The binder covers a patch of strands and adjoining loops on a ricin B lectin domain-containing protein from Streptomycetaceae. The strands present aromatic rings interspersed with arginines, while the loops are largely polar and often acidic.

Target sequence, which may be a single domain of the protein: MTTAAAAGTTDDTETQPPYAVEDFGYPDAEGILKEKGIVLRRGDGHITLTDCSAPHQIQVWTLQNTEGRYCFRVTGKTGYLSLEVNRVHAIRTDDRAVRASLTTDGKTTTVDVPKDDYKPVGEGDQKDPRPAVLVELKVTG

Starting binder, an antibody Fv: VH: QVQLVQSGAEVKKPGASVKVSCKAFGYTFTNYSLHWVRQAPGQGLEWVGWIIPETGDTRYAQKFQGRVTMTRDTSISTAYMELSRLRSDDTAVYYCARGIQLKFLYLDSWGQGTMVTVSS VL: DIQMTQSPSSVSASVGDRVTIACQASQYLGKWLNWYQQRPGKAPQLLIYKASTLQSGVPSRFSGSGSGTDFTLTINSLQPEDFATYYCQQAASLLYTFGGGTKLEIK

A model of the two together, with the target as the first chain:
């Protein structure tokens, strides 16, 4: 069982233990929203937001802001993170496979992104380009 | 088969604007990003920006913010780049190039280039 | 923005030589770096994408390697058509940048 990366939790309420997977509110989620414009909700600590200039394994491309991307470090073989990224249009992976959950018009679907790959999604989906919200990342390999 | 055909050479004075066009053939225009890249005489390649034809969303290199506008007309599969407040150091060949569709972010088809000369 | 530094800026070589061109990024790219060839008077053409994958139709004498911030293009056994300028380009962000180029000249 991995311990959470600790720093500045502002308003967490401990929920029902114990499940097979460690799950907690993302540390300093309110501060990150104000500073970076991304909503981070809950996770197991294995997928964490990081500066894109540092090594990372998941990159999420979005049209919601000028920077246009958010980068995540993956530690361990599994991991999940619930979040909200509006107007997501691509998900890129380095050496980790990822399953992304996307919401379009109130319906949630999943997309698998293999290792070392790039997957157009939402407004980037050439078949059916629609605004989508990224709501979950899960490491699948 | 895939072809990008650009408008002809332009000569402009400092302070003017130029609008370069890029017409796409041989593929579904709205399925790919379109980029503009310039090259001053004897110099390297410089990325100017991209447009997503389906949505009209754009991103520009910082040095061009406030001077460049990229647009498109999807009914004629044509993209445009307009550069205002021209200076002599804007003299360059301006290329349009098609961005990747699915997996990789590279420019796989390039237009022939449009020479823009800015001189007093 | 991510700055890309190529070295050398130019190199003179003979047919049959092996040439190595370096590209260094100011930030982590992972494998998201591309190489282009530009012959005199022509538009650039893609050679290599994702650091080491050859574009269709590119001869096997071209190879790419590297990850993170340091990348290399190698041309084994130069041919007359290889005398051109080579550019790296980062695709790790939505705001693309090119290296300054390496001009390969016949000796």
């Amino acid at each position: 069982m991995t311990t959470a990366a600790a720093a500045g939790t502002t308003d967490d309420t401990e929920t029902q233990p114990p499940y097979a997977v460690e799950d907690f509110g993302y540390p300093d989620a309110e501060g990150i929203l104000k500073e970076k414009g991304i909503v981070l909700r809950r996770g197991d600590g294995h997928i964490t937001l990081t500066d894109c200039s540092a090594p990372h394994q998941i990159q999420v491309w979005t049209l919601q802001n000028t920077e246009g991307r958010y980068c995540f470090r993956v530690t361990g073989k599994t991991g999940y993170l619930s979040l909200e990224v509006n107007r997501v249009h691509a998900i890129r992976t380095d050496d980790r496979a990822v399953r992304a959950s996307l919401t379009t018009d109130g319906k949630t679907t999943t997309v698998d992104v293999p290792k070392d790959d790039y997957k157009p999604v939402g407004e980037g989906d050439q078949k059916d380009p629609r605004p989508a919200v990224l709501v979950e990342l899960k490491v699948t390999g | 088969q895939v072809q990008l055909v650009q408008s002809g050479a332009e000569v402009k004075k400092p302070g003017a604007s130029v609008k370069v066009s890029c017409k796409a053939f041989g593929y579904t225009f709205t399925n790919y990003s379109l980029h503009w890249v310039r090259q001053a005489p004897g110099q390297g390649l410089e990325w100017v920006g991209w447009i997503i034809p389906e949505t009209g969303d754009t991103r520009y290199a910082q040095k061009f913010q406030g001077r460049v506008t990229m647009t498109r007309d999807t009914s004629i599969s044509t993209a445009y780049m307009e550069l205002s407040r021209l200076r002599s150091d804007d003299t360059a060949v301006y290329y349009c190039a098609r961005g990747i569709q699915l997996k990789f972010l590279y420019l796989d088809s390039w237009g022939q280039g449009t020479m823009v000369t800015v001189s007093s | 923005d991510i700055q890309m530094t190529q070295s050398p800026s130019s190199v003179s070589a003979s047919v049959g030589d092996r040439v190595t061109i370096a590209c260094q990024a100011s930030q982590y790219l992972g494998k998201w770096l591309n190489w282009y060839q530009q012959r005199p008077g022509k538009a650039p053409q893609l050679l290599i994408y994702k650091a080491s994958t050859l574009q269709s139709g590119v001869p096997s004498r071209f190879s790419g390697s590297g990850s993170g911030t340091d990348f290399t293009l190698t041309i084994n056994s130069l041919q007359p058509e290889d005398f051109a300028t080579y550019y790296c380009q980062q695709a790790a962000s939505l705001l693309y940048t090119f290296g300054g180029g390496t001009k390969l000249e016949i000796k």

All structures here are modeled and all outcomes are predicted from a computed interface score, with nothing measured. Binder residues carry HC for the heavy chain or LC for the light chain, and residues without a prefix belong to the target. Numbering runs sequentially along each chain.

The first mutant combines HC R59->M, HC Q101->Y, HC L105->N and LC K31->L, and it ranks lower than the start. In the starting design, HC R59 hydrogen-bonds to the backbone of N65, HC Q101 hydrogen-bonds to Q126, HC L105 rests against Y118, and LC K31 forms a salt bridge with D116. The mutant cannot be placed reliably on the target. Disturbing these pairings may be costly, but no single edit can be blamed.

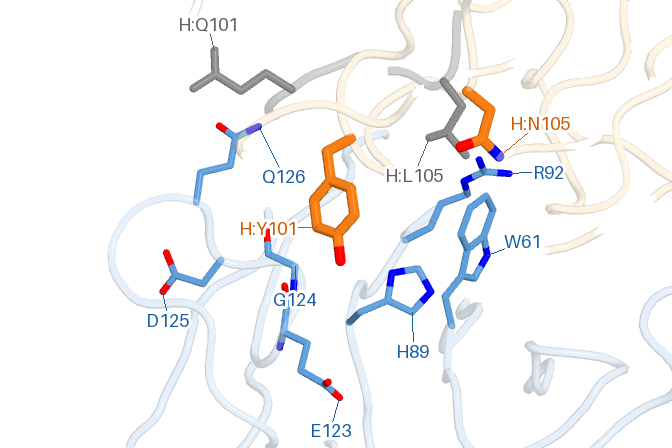
HC Q101->Y and HC L105->N are overlaid on the earlier pose near W61, H89, R92 and Q126, with old side chains gray, new ones orange and target residues blue. The close-ups each come from a single predicted structure, whose polar contacts are dashed; the text counts only contacts that most of the models share.

With LC A91->L, the design scores about level with the start, and alanine stays. This CDR-L3 position hydrogen-bonds to R92 through its backbone with either residue. The larger side chain adds no contact.

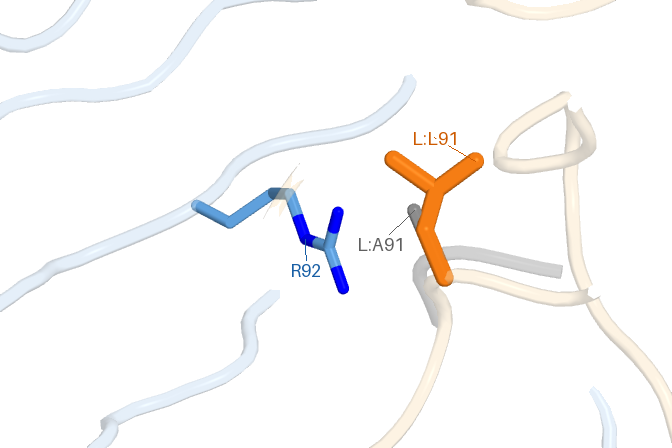
LC A91->L is shown beside target R92.

Together, HC L105->M, LC Q27->T and LC A92->E score far below the start. The original residues touch Y118, S53 and R69 respectively, the last through a backbone hydrogen bond. Glutamate might seem a natural partner for R69, but the mutant has no dependable modeled position, so the contacts cannot explain the drop.

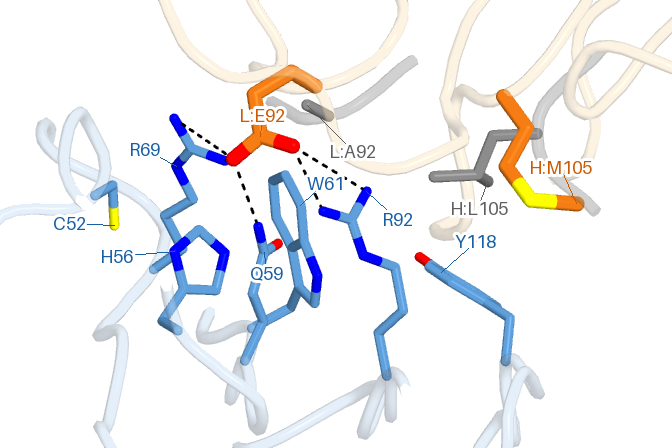
LC A92->E and HC L105->M are shown among target Q59, W61, R69, R92 and Y118.

The mutant carrying HC E54->Y, HC Q101->R and LC Y28->M ranks higher and becomes the best design so far. HC E54 has no stable partner, whereas the tyrosine lies against P129, a common pairing of aromatic ring and proline. In CDR-H3, HC R101 keeps the backbone hydrogen bond to Q126, reaches the backbone of D125 and also meets P129. Its neighbor HC L102 gains contact with L63 and H89.

LC M28 retains none of the tyrosine's interactions with S53 through H56 or with D94, and the salt bridge from LC K31 to D116 disappears. The heavy-chain gains plausibly outweigh these losses.

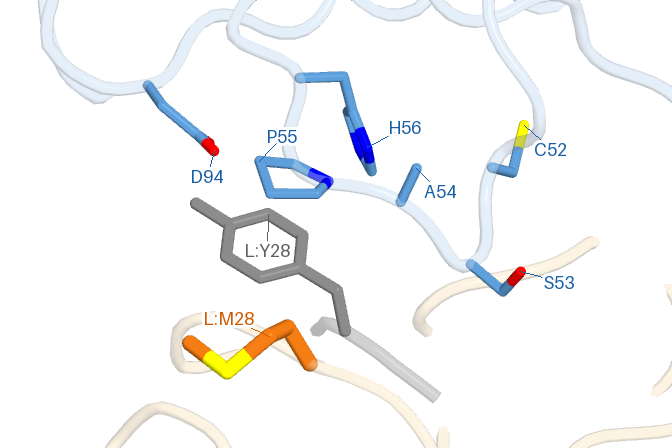
LC Y28->M is shown with target D94 and the stretch from C52 to H56.

Next come HC R101->S, HC L102->F, HC F104->W and LC W32->P, a set that is far inferior by the score to the best design so far. Besides removing the arginine, it alters the leucine nestled among L63, H89, E123 and G124, the phenylalanine against W61 and H89, and the tryptophan against R92 and Y118. No trustworthy complex emerges. Larger rings may crowd the site and proline may distort CDR-L1, but these effects cannot be separated.

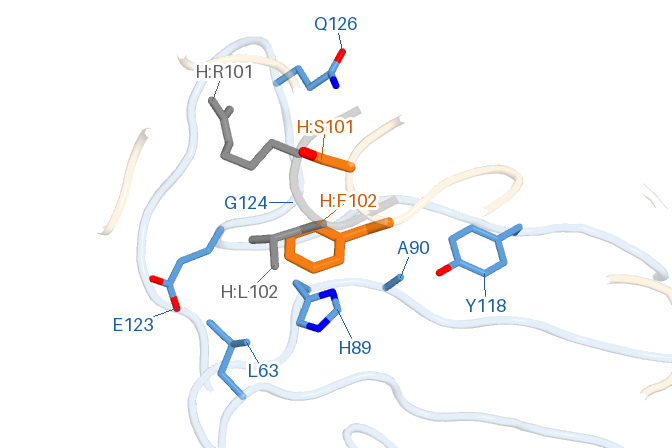
HC L102->F and HC R101->S are shown amid target L63, H89, Y118, E123 and Q126.

LC G30->N leaves the ranking essentially unchanged and is not kept. Where glycine has no lasting contact, asparagine touches D94 and hydrogen-bonds to it. A surface hydrogen bond competes with water, which may be why this one adds so little.

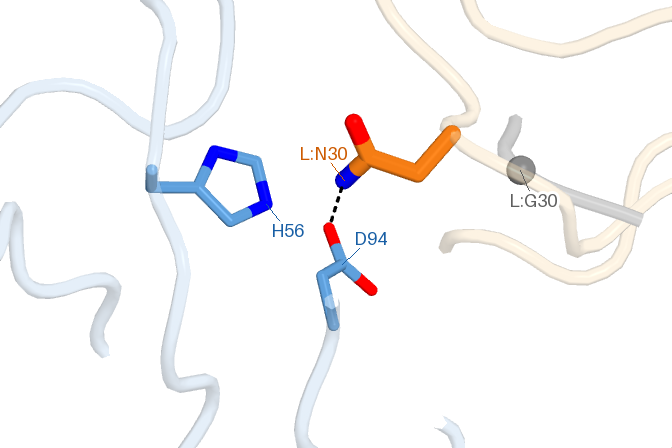
LC G30->N is shown near target H56 and D94.

A mutant with HC N31->S, HC R59->K, HC L105->Y and LC A91->D ranks far lower. Beforehand, HC N31 only grazes Q126, HC L105 only grazes R92, and LC A91 bonds to R92 through its backbone. HC R59 is more engaged, hydrogen-bonding to the backbone of L63, N65 and T66. Lysine may be unable to mimic arginine's broad tip, although with several edits and no reliable placement this remains a guess.

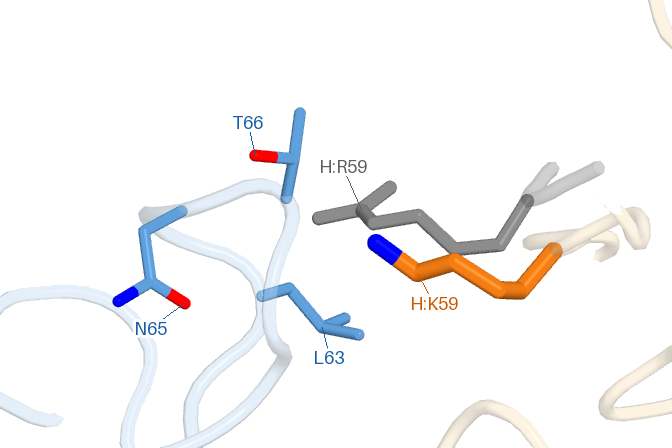
HC R59->K is shown beside target L63, N65 and T66.

On its own, LC L95->R scores below the best design so far. Both leucine and arginine merely brush T66, so the contacts do not account for the decline.

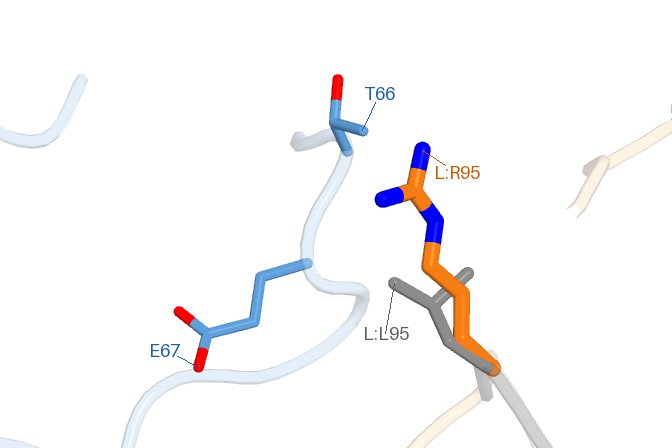
LC L95->R is shown near target T66 and E67.

The combination of HC N31->Q, HC R101->D and HC L102->Q ranks lower. HC Q31 gains a backbone hydrogen bond to Q126, but HC D101 loses the arginine's hold on D125, Q126 and P129. HC Q102 leaves the leucine's niche by L63 and H89 for P120 and Q126, while LC W32 trades Y118 for D94 and D116. Aspartate probably suits the acidic loop around D125 poorly, and the new polar contacts apparently fail to make up for the lost packing.

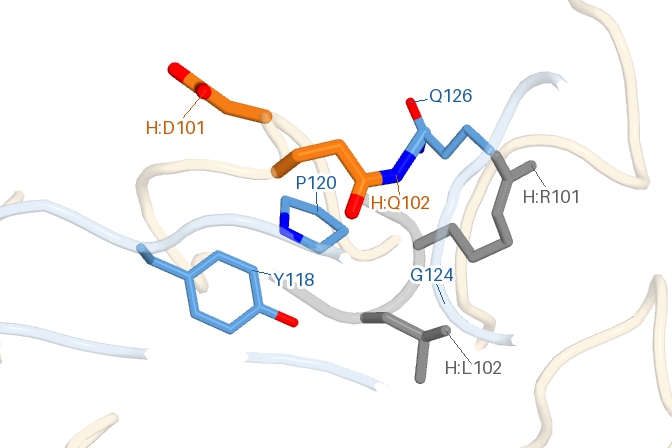
HC L102->Q and HC R101->D are shown near target Y118, P120, G124 and Q126, with the old binder overlaid on the new pose.

LC G30->H scores about even with the best design so far, so glycine remains. Histidine leans on D94 and hydrogen-bonds to D116, contacts that glycine lacks but that bring no clear benefit.

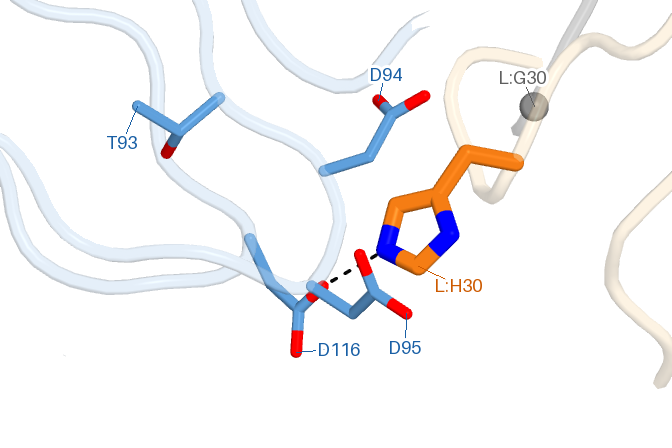
LC G30->H is shown near target D94 and D116.

By the score, HC F104->N is inferior to the best design so far. Phenylalanine sits against W61 and H89, whereas the small, polar asparagine finds no stable partner. Backbone hydrogen bonds from HC R101 to Q126 and from HC L102 to Y118 also vanish, suggesting that the phenylalanine helps seat the surrounding loop.

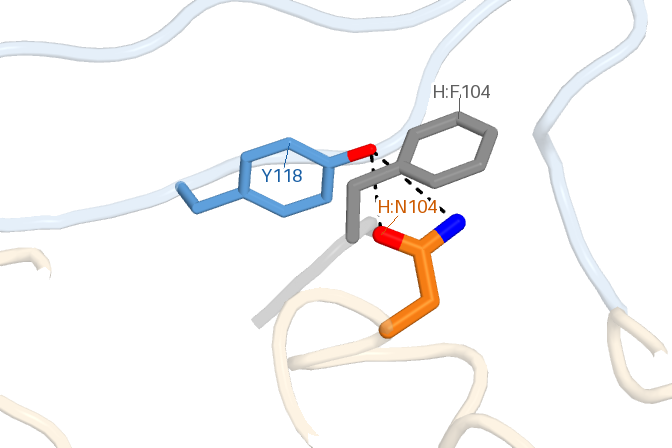
HC F104->N is shown with target Y118, with the old binder overlaid on the new pose.

The single edit HC R101->G ranks far lower. Glycine has no side chain to extend toward D125 and P129, and the mutant's position on the target becomes uncertain. The arginine appears to be an anchor, though glycine may also loosen CDR-H3.

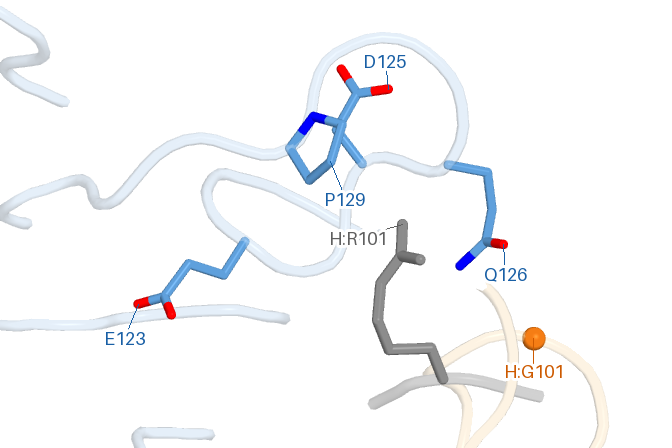
HC R101->G is overlaid on the earlier pose beside target E123, D125, Q126 and P129.

LC L94->T scores above the best design so far and is carried forward. Leucine touches W61 and G68, while threonine keeps only W61. The smaller, more polar residue may fit better here, but no new contact explains the gain.

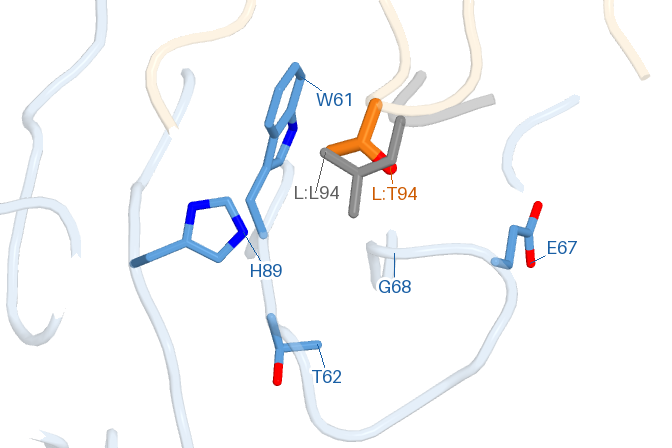
LC L94->T is shown near target W61 and G68.

Tried again on this background, LC G30->N ranks higher and is kept. Replacing the unengaged glycine, asparagine now hydrogen-bonds to both D94 and D116. The earlier asparagine and the histidine each bond to only one of these aspartates, so bridging the pair may be what matters.

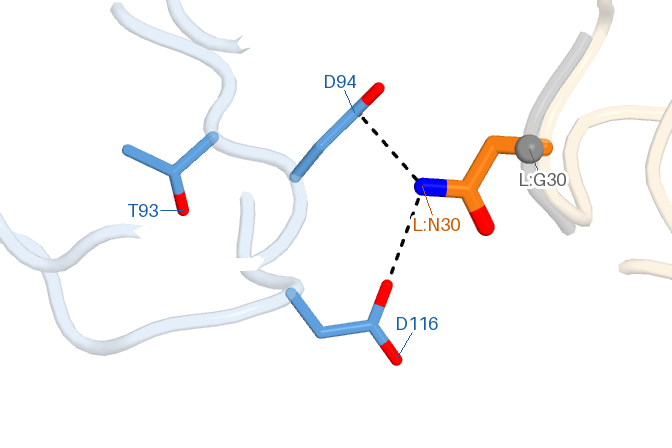
LC G30->N is shown with target T93, D94 and D116.

The mutant with HC L34->I, HC K103->T, LC M28->Y and LC A92->D is superior by the score, and its edits are all retained. LC D92 preserves the backbone hydrogen bond to R69, adding a salt bridge to it and a hydrogen bond to Q59. HC T103 stays against Y118, gains P120 and shifts its backbone hydrogen bond from Y118 to R92. The restored LC Y28 just skims D94, neither residue at HC 34 engages the target, and HC I100 loses touch with Q126. The charge pairing is a plausible contributor, but no mutant isolates it.

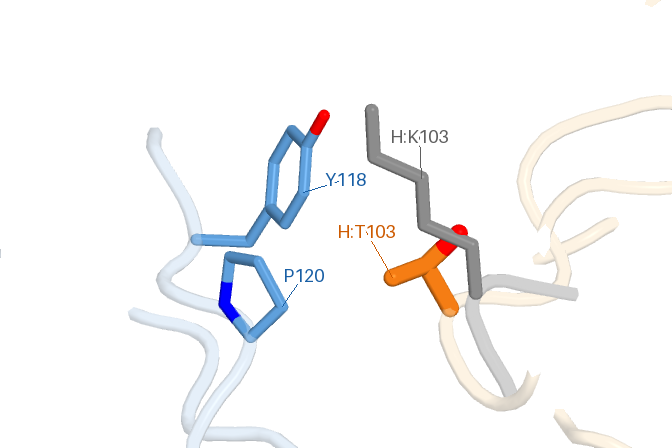
HC K103->T is shown beside target Y118 and P120.

This last mutant is the best overall, ranking far higher than the start with a confidently predicted interface. It differs from the start by HC L34->I, HC E54->Y, HC Q101->R, HC K103->T, LC G30->N, LC A92->D and LC L94->T.

Final binder: VH: QVQLVQSGAEVKKPGASVKVSCKAFGYTFTNYSIHWVRQAPGQGLEWVGWIIPYTGDTRYAQKFQGRVTMTRDTSISTAYMELSRLRSDDTAVYYCARGIRLTFLYLDSWGQGTMVTVSS VL: DIQMTQSPSSVSASVGDRVTIACQASQYLNKWLNWYQQRPGKAPQLLIYKASTLQSGVPSRFSGSGSGTDFTLTINSLQPEDFATYYCQQADSTLYTFGGGTKLEIK

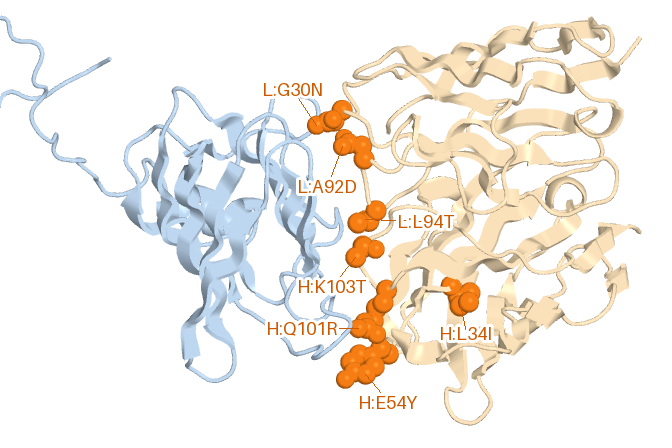
The final complex is shown with the target pale blue, the binder pale orange and side chains that differ from the start as orange spheres.

For this target, the predictions favor an interface built around CDR-H3: arginine at HC 101 to reach the backbone of E123 and D125, leucine at HC 102 by L63 and H89, and phenylalanine at HC 104 against W61 and H89. Single edits also support threonine at LC 94 and, alongside it, asparagine at LC 30 bridging D94 and D116. With evidence only from combined edits, the predictions lean toward tyrosine at HC 54 on P129, arginine at HC 59 along the N65 loop, threonine at HC 103, tryptophan at LC 32 against R92 and Y118, and aspartate at LC 92 facing R69. They disfavor glycine at HC 101, a small polar residue at HC 104 and arginine at LC 95, as well as the tested combinations that replace HC L102 or HC L105.